# Mutating a nanobody against a Daviesbacteria protein

The target was the polymerase nucleotidyl transferase domain-containing protein from Candidatus Daviesbacteria.

Target sequence: MGAETESRIDLARQATDLIVTYSRPQVRQVILFGSVARGQARPESDIDLCVVVPKWQDLEEGLLMERLREHLVVNRITVGPGAGEVHLHLFDELYLQQVAHEYMPELDEITLGVVAGIRKGRVLFG

Starting nanobody, numbered sequentially along the chain: EVQLVESGGGLVQPGGSLRLSCAASGRSFRVYLMGWFRQAPGKGRELVASINPIDGDTYYPDSVEGRFTISRDNAKRMVYLQMNSLRAEDTAVYYCAATLGTSFSSPLAYWGQGTQVTVSS

Structure prediction before any mutation:
Amino acid sequence: MGAETESRIDLARQATDLIVTYSRPQVRQVILFGSVARGQARPESDIDLCVVVPKWQDLEEGLLMERLREHLVVNRITVGPGAGEVHLHLFDELYLQQVAHEYMPELDEITLGVVAGIRKGRVLFG
Amino acid sequence: EVQLVESGGGLVQPGGSLRLSCAASGRSFRVYLMGWFRQAPGKGRELVASINPIDGDTYYPDSVEGRFTISRDNAKRMVYLQMNSLRAEDTAVYYCAATLGTSFSSPLAYWGQGTQVTVSS
Repeated sequence: MGAETESRIDLARQATDLIVTYSRPQVRQVILFGSVARGQARPESDIDLCVVVPKWQDLEEGLLMERLREHLVVNRITVGPGAGEVHLHLFDELYLQQVAHEYMPELDEITLGVVAGIRKGRVLFG
Repeated sequence: EVQLVESGGGLVQPGGSLRLSCAASGRSFRVYLMGWFRQAPGKGRELVASINPIDGDTYYPDSVEGRFTISRDNAKRMVYLQMNSLRAEDTAVYYCAATLGTSFSSPLAYWGQGTQVTVSS
């Protein structure tokens, strides 16, 4: 049974299309991770998207995140009442490369779960 | 999970200096993007400094660039904000923040309880 998972994957693909269309600078990848990517979505599950950009400084500007969230709302890309949310997690390429390869043994369980989840995530763009 | 505790706030005269400290818990500290935000009454939180865990690059908005300096000590799990040439408009509650990734807008971000800085003659 994957009705919850399939509907969330469809929303994740719609969100990805908007992200790629409206982001500046150019998005390099969008990676679905978390319970939805593992096929284990529940009614309360969030849709977790890792948005990969070329430089971290572009991620420090709150306008990118607010603009992307506004586009998702305007285009009704939501999981619905009482359900989880679409969560955007911005990472630059250098960060992912270094953390995923150099620092994995140092990470606590929660942090390791996120990094490993992104590495094994479902690439939706890029 | 990460807990962040700020200290070093207080009352200072215009033109003065103050150093804020943030003690972080958690063994993943070395890979966290660390930053300082501030919130003046009736305003939203604004980023005033961040330091990249991978290459050590720092970011400052124009309003504080040249006056504020962020640094980190991975061995002590400390983050600092040196604030120089303080102005009345720097008066705010200052928050330490930590996140995995490169954006504090993430649900993965952790926040301290804040420390008050008041710049007054």

Nothing here was measured experimentally; both the structures and the binding effects were computed.

## CDR3 and CDR1 contacts

The first trial was G101I in CDR3, where the glycine's backbone hydrogen-bonded to target Y95. The mutation weakened predicted affinity, and the starting design remained the running best. The variant could not be placed reliably on the target, so I can only suspect that a branched side chain did not fit this part of the loop.

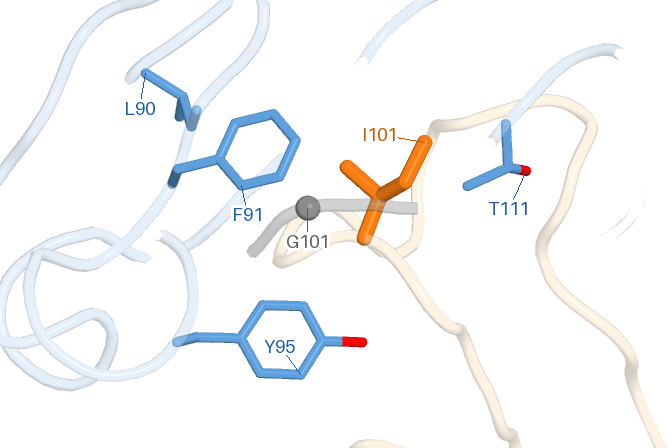
G101I near target L90, F91, Y95 and T111, with the old side chain in gray, the new one in orange and target residues in blue. Only one of the repeated predictions is pictured each time, with dashes for its possible hydrogen bonds; a bond that most other predictions lack is treated as absent in the text.

R30Y replaced a CDR1 arginine that formed a salt bridge with target E106. The variant was predicted to bind worse and was dropped. Its position on the target was uncertain, but tyrosine carries no positive charge, so losing the salt bridge was a likely cost.

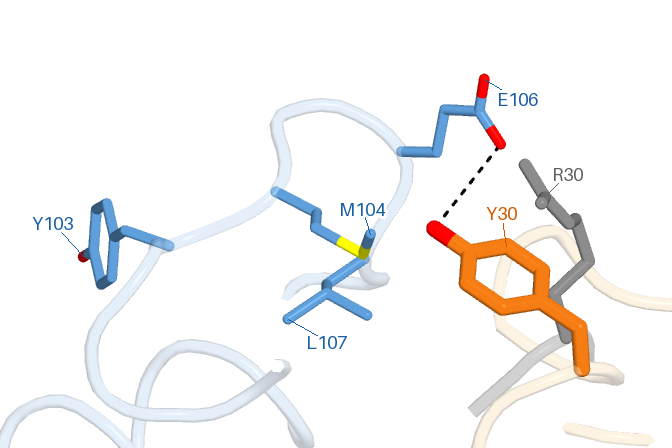
R30Y beside target Y103, M104, E106 and L107.

R30G+V31I changed the same arginine along with V31, which lay against target V99, Y103 and L107 and hydrogen-bonded through its backbone to target Y95. Modelled binding deteriorated versus the running best. No dependable structure emerged, and the missing charge, a looser backbone or the larger isoleucine could each have contributed.

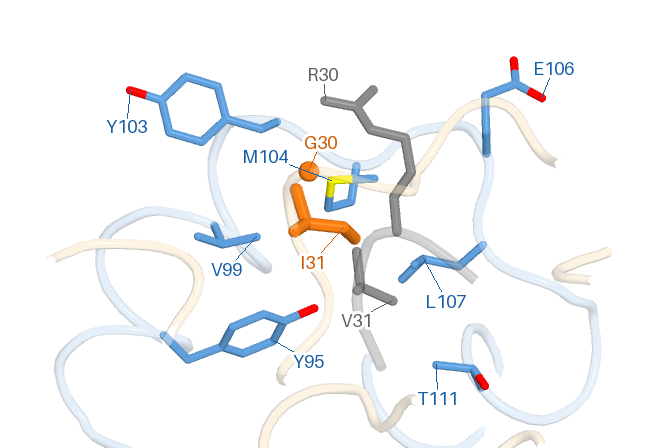
R30G+V31I with target Y95, V99, Y103, E106 and L107.

Y32N altered a CDR1 tyrosine that hydrogen-bonded to target T111. Predicted affinity fell. The binding geometry was left unsettled, though asparagine, while still polar, was probably too short to reach the same partner.

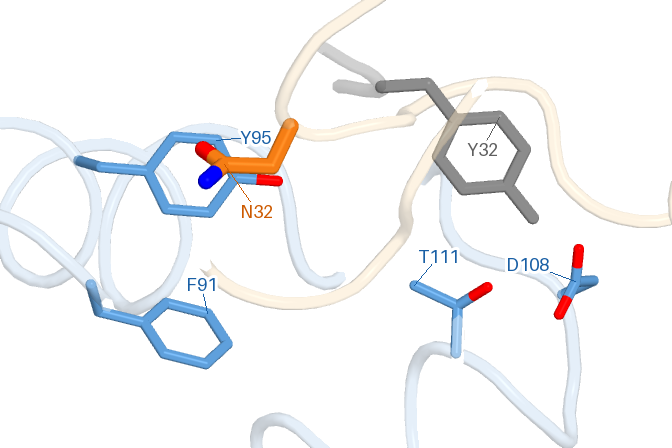
Y32N superimposed on the earlier design's pose, near target F91, Y95, D108 and T111.

S28G removed a serine side chain from CDR1. That serine rested against target L107 and T111 and hydrogen-bonded to both the backbone and side chain of target D108. The variant was predicted to bind worse. It gave no trustworthy complex, but a small hydroxyl suits an aspartate partner, and I suspect its loss mattered.

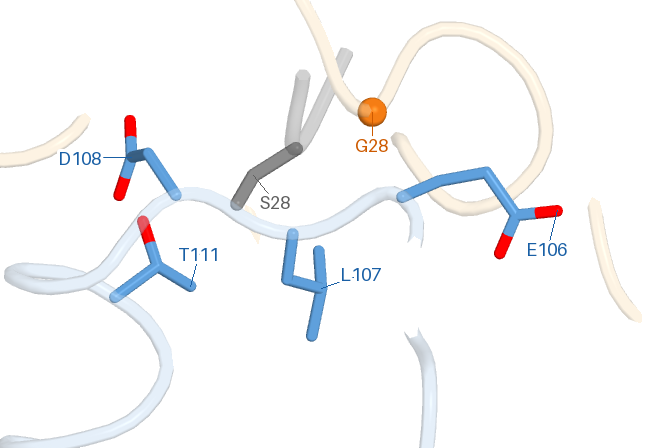
S28G next to target E106, L107, D108 and T111.

Back in CDR3, P107M replaced a proline lying against H87 and H89 on a target strand. Computed binding deteriorated, leaving the starting design still in place. There were no reliable new contacts to inspect; perhaps the proline ring held a loop shape that flexible methionine could not.

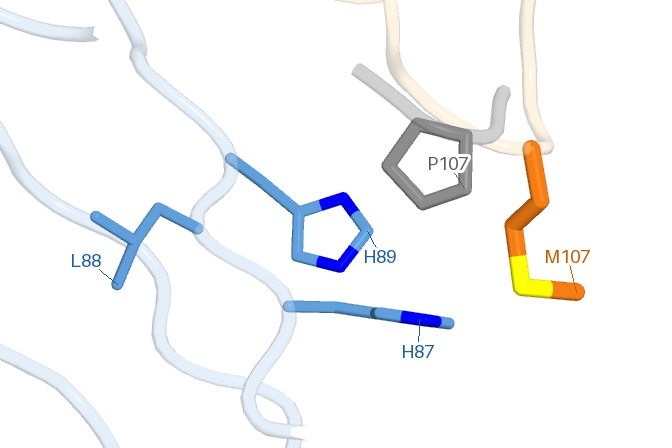
P107M alongside target H87, L88 and H89.

## Around target Y95 and the adjoining strand

I54F moved the changes to CDR2, where the isoleucine touched L94, Y95 and Q98 on a target helix. The mutation greatly improved predicted affinity, and this design became the running best. F54 lay against target Y95 and Q98. Elsewhere, binder L47 and S50 picked up contacts with target D58, while binder S106 lost its hydrogen bond to target H89. A flat ring may have covered the helix surface better, although the contacts alone did not explain so large a gain.

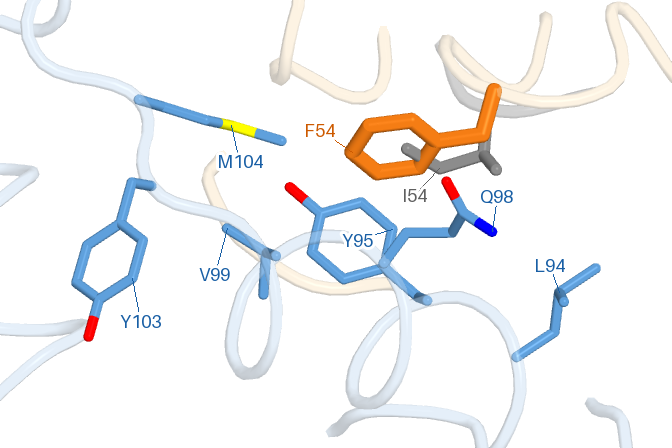
I54F with target L94, Y95, Q98, V99, Y103 and M104.

T102V was made on that background. The CDR3 threonine sat against target F91, D92 and Y95, paired backbone to backbone with target L90, and also hydrogen-bonded to the main chain of target L90 and D92. The variant was predicted to bind better and was carried forward. Valine kept the backbone pairing and nestled among target W56, L90, F91, D92 and Y95, though binder R27 lost its packing against target L107. This largely hydrophobic site apparently preferred a methyl to a hydroxyl on a side chain of the same shape.

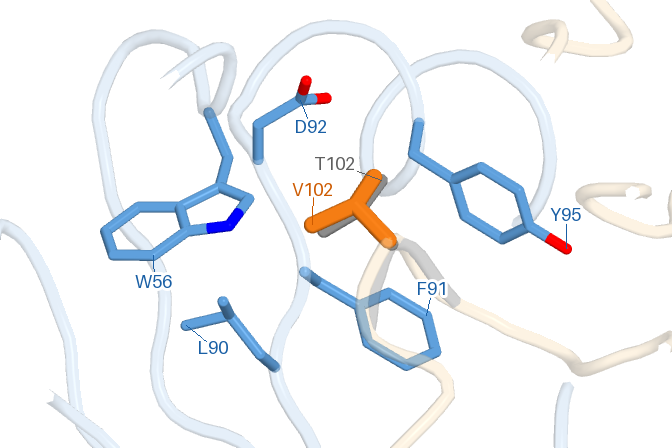
T102V among target W56, L90, F91, D92 and Y95.

Next came F54L+S105T. In the running best, F54 touched target Y95, Q98 and V99, and S105 hydrogen-bonded to target R69 through both backbone and side chain. Predicted binding deteriorated sharply, and the pair was discarded. L54 reached target Y95, Q98 and Y103, while T105 only grazed target M65 and R69. Binder D57 also lost a salt bridge to target K55. Losing the ring or the bonds to target R69 could have been responsible, but the trial did not separate them.

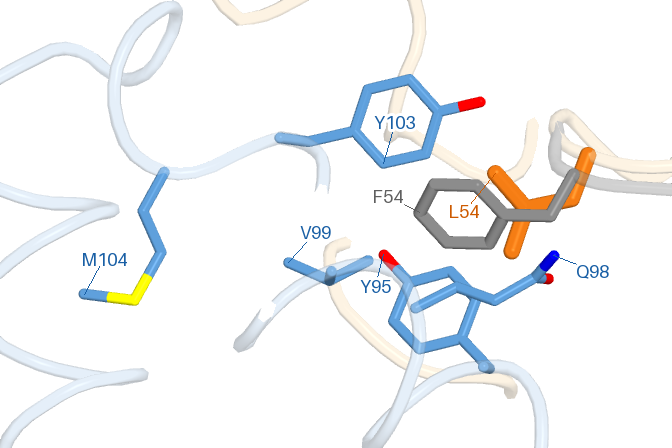
F54L near target Y95, Q98, V99, Y103 and M104.

V102G removed the side chain seated among target W56, L90, F91, D92 and Y95. Predicted affinity dropped steeply, so valine stayed. Glycine retained the backbone bond to target L90 but none of the packing, and binder S105 and P107 lost contacts with target R69 and H87, respectively. Despite some new contacts elsewhere, backbone pairing seemed insufficient without a side chain filling the site.

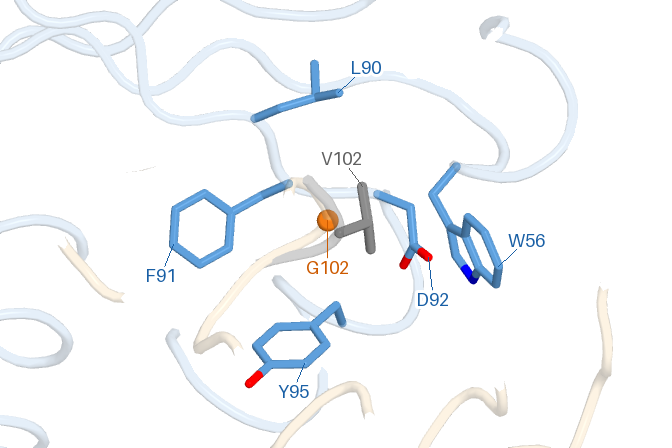
V102G with target W56, L90, F91, D92 and Y95.

N52Y changed a CDR2 asparagine that by then had no consistent contact with the target. The variant was predicted to bind about as well and was not kept. The tyrosine touched target W56, D92, L94 and Y95, hydrogen-bonding to D92 and the Y95 backbone. However, binder D55 lost contact with target L94, and binder D57 lost its salt bridge to target K55. The gains and losses plausibly cancelled.

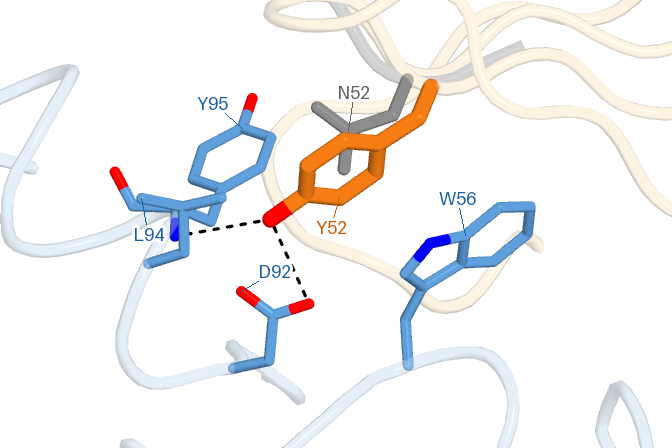
N52Y beside target W56, D92, L94 and Y95.

## The flanks near target R69 and D108

M34V+S106G combined a mutation at a CDR1 methionine lacking any persistent target contact with one at a CDR3 serine that only brushed target R69, L88 and H89. Computed binding improved, and both mutations joined the running best. V34 still had no regular partner, and G106 just skimmed target R69 and L88. Elsewhere, binder R27 gained packing against target L107 and D108, binder V31 traded target M104 for V99, and binder D55 and Y59 lost some packing. The benefit may have come indirectly from how the loops settled, and I cannot assign it to either mutation.

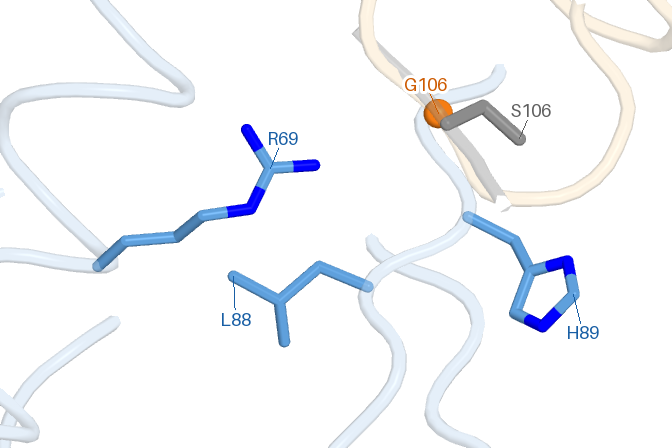
S106G near target R69, L88 and H89.

S28P returned to the CDR1 serine, which now hydrogen-bonded to target D108 and T111. Predicted affinity weakened greatly. Proline lay against target E106, L107 and D108 without those bonds, and neighbouring binder R27 lost contacts with target E106 and L107. Proline has neither a hydroxyl nor a backbone NH, so together with S28G this suggested that the position needed to donate hydrogen bonds.

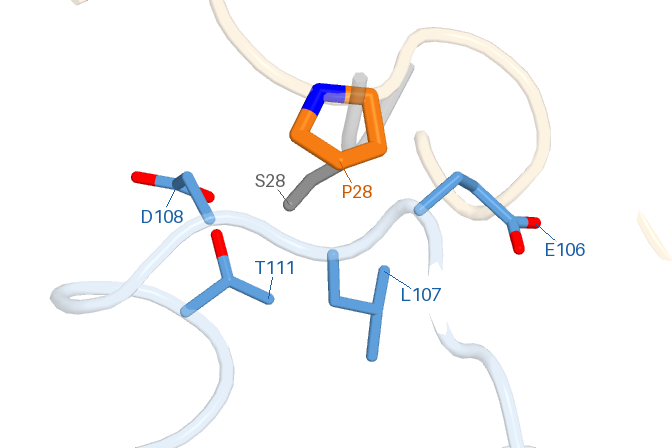
S28P with target E106, L107, D108 and T111.

Y59G+G101R changed a CDR2 tyrosine resting on target W56 and the CDR3 glycine whose backbone bonded to target Y95. The variant was predicted to bind far worse. G59 made only glancing contact with target Q57. R101 formed a salt bridge with target D108, hydrogen-bonded to target T111 and touched target F91 and I110, but the nanobody shifted and its R27 let go of target L107 and D108. Bulk at binder position 101 may have disturbed the fit, consistent with G101I, though removing the tyrosine could also have contributed.

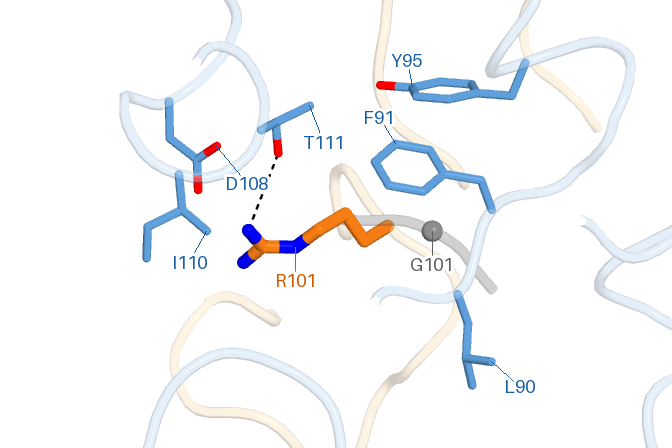
G101R among target L90, F91, Y95, D108, I110 and T111.

## CDR3 along the target strand

F104N+P107Q replaced a phenylalanine that scarcely reached target E61 and the proline lying across target H87, L88 and H89. Modelled binding deteriorated severely versus the running best, and no reliable bound arrangement was found. The result agreed with P107M in suggesting a role for the proline, but binder F104 might also have supported the loop.

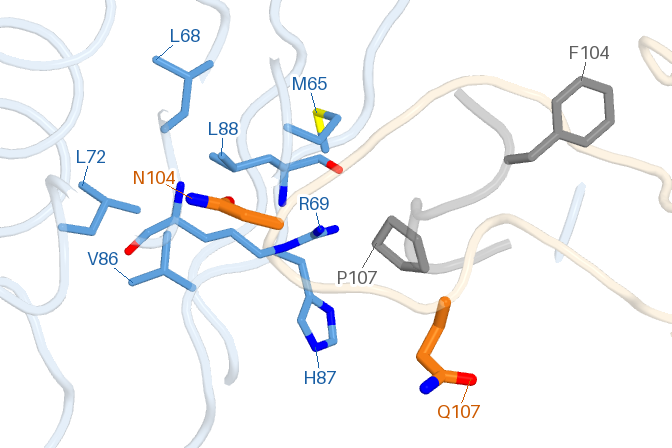
F104N+P107Q superimposed on the earlier design's pose, near target M65, L68, R69, L72, V86, H87 and L88.

S105E changed the serine whose backbone hydrogen-bonded to target R69. It left predicted affinity about as it was, and serine was retained. Glutamate formed a salt bridge with the same arginine. Exchanging one polar interaction for another probably gained little once the cost of desolvating and ordering the longer side chain was paid.

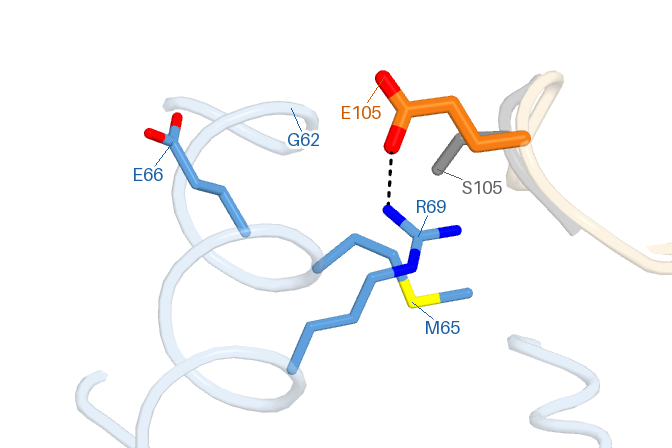
S105E beside target G62, M65, E66 and R69.

V102F put an aromatic ring in place of the valine surrounded by target W56, L90, F91, D92 and Y95. The variant was predicted to bind worse. Phenylalanine kept those neighbours and the backbone bond to target L90, but binder S103 lost contact with that leucine, and binder R30 and V31 lost their interactions with target E102. The ring was probably too large to fit without displacing other parts of the nanobody.

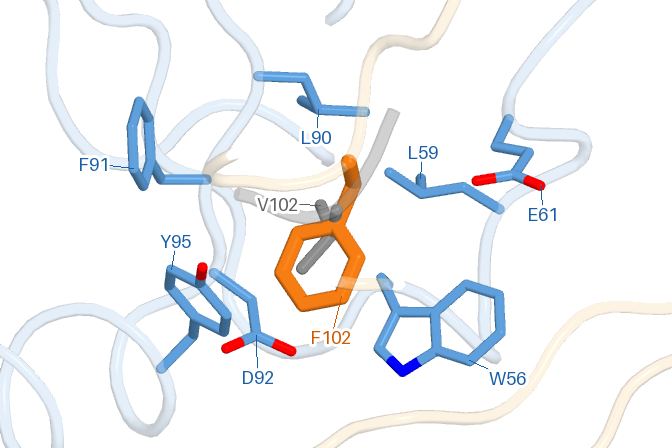
V102F with target W56, L59, E61, L90, F91, D92 and Y95.

## The whole interface

The best design overall was M34V+I54F+T102V+S106G. It was predicted to bind far better than the starting nanobody, and its interface was modelled with confidence.

Final sequence: EVQLVESGGGLVQPGGSLRLSCAASGRSFRVYLVGWFRQAPGKGRELVASINPFDGDTYYPDSVEGRFTISRDNAKRMVYLQMNSLRAEDTAVYYCAATLGVSFSGPLAYWGQGTQVTVSS

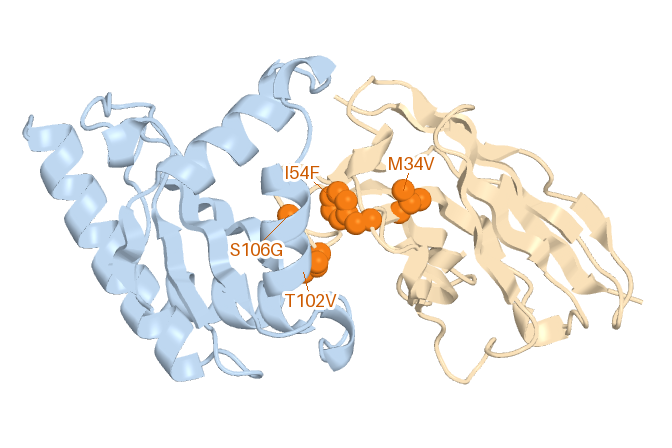
The final complex, with the target in pale blue, the nanobody in pale orange and the side chains that differ from the start as orange spheres.

The predictions favored well-fitted hydrophobic packing around target Y95. At binder position 54, that meant phenylalanine against the helix. At binder position 102, it meant valine, with its backbone paired to target L90: threonine seemed too polar, glycine too small and phenylalanine too large. Binder position 101 did best as glycine.

Along the target stretch from E106 to T111, the predictions favored polar partners in CDR1: a small hydrogen-bond donor at 28, a positive charge at 30 and the reach of tyrosine at 32. In CDR3 they favored keeping P107 against the target strand, while binder V34 and G106 were supported only as a pair.

The changes to avoid, on these predictions, were adding bulk at binder position 101, emptying or overfilling the site around binder V102, replacing binder P107, and stripping CDR1 of its polar contacts. New contacts, such as those from N52Y and S105E, brought no clear predicted gain when they came at the expense of existing ones.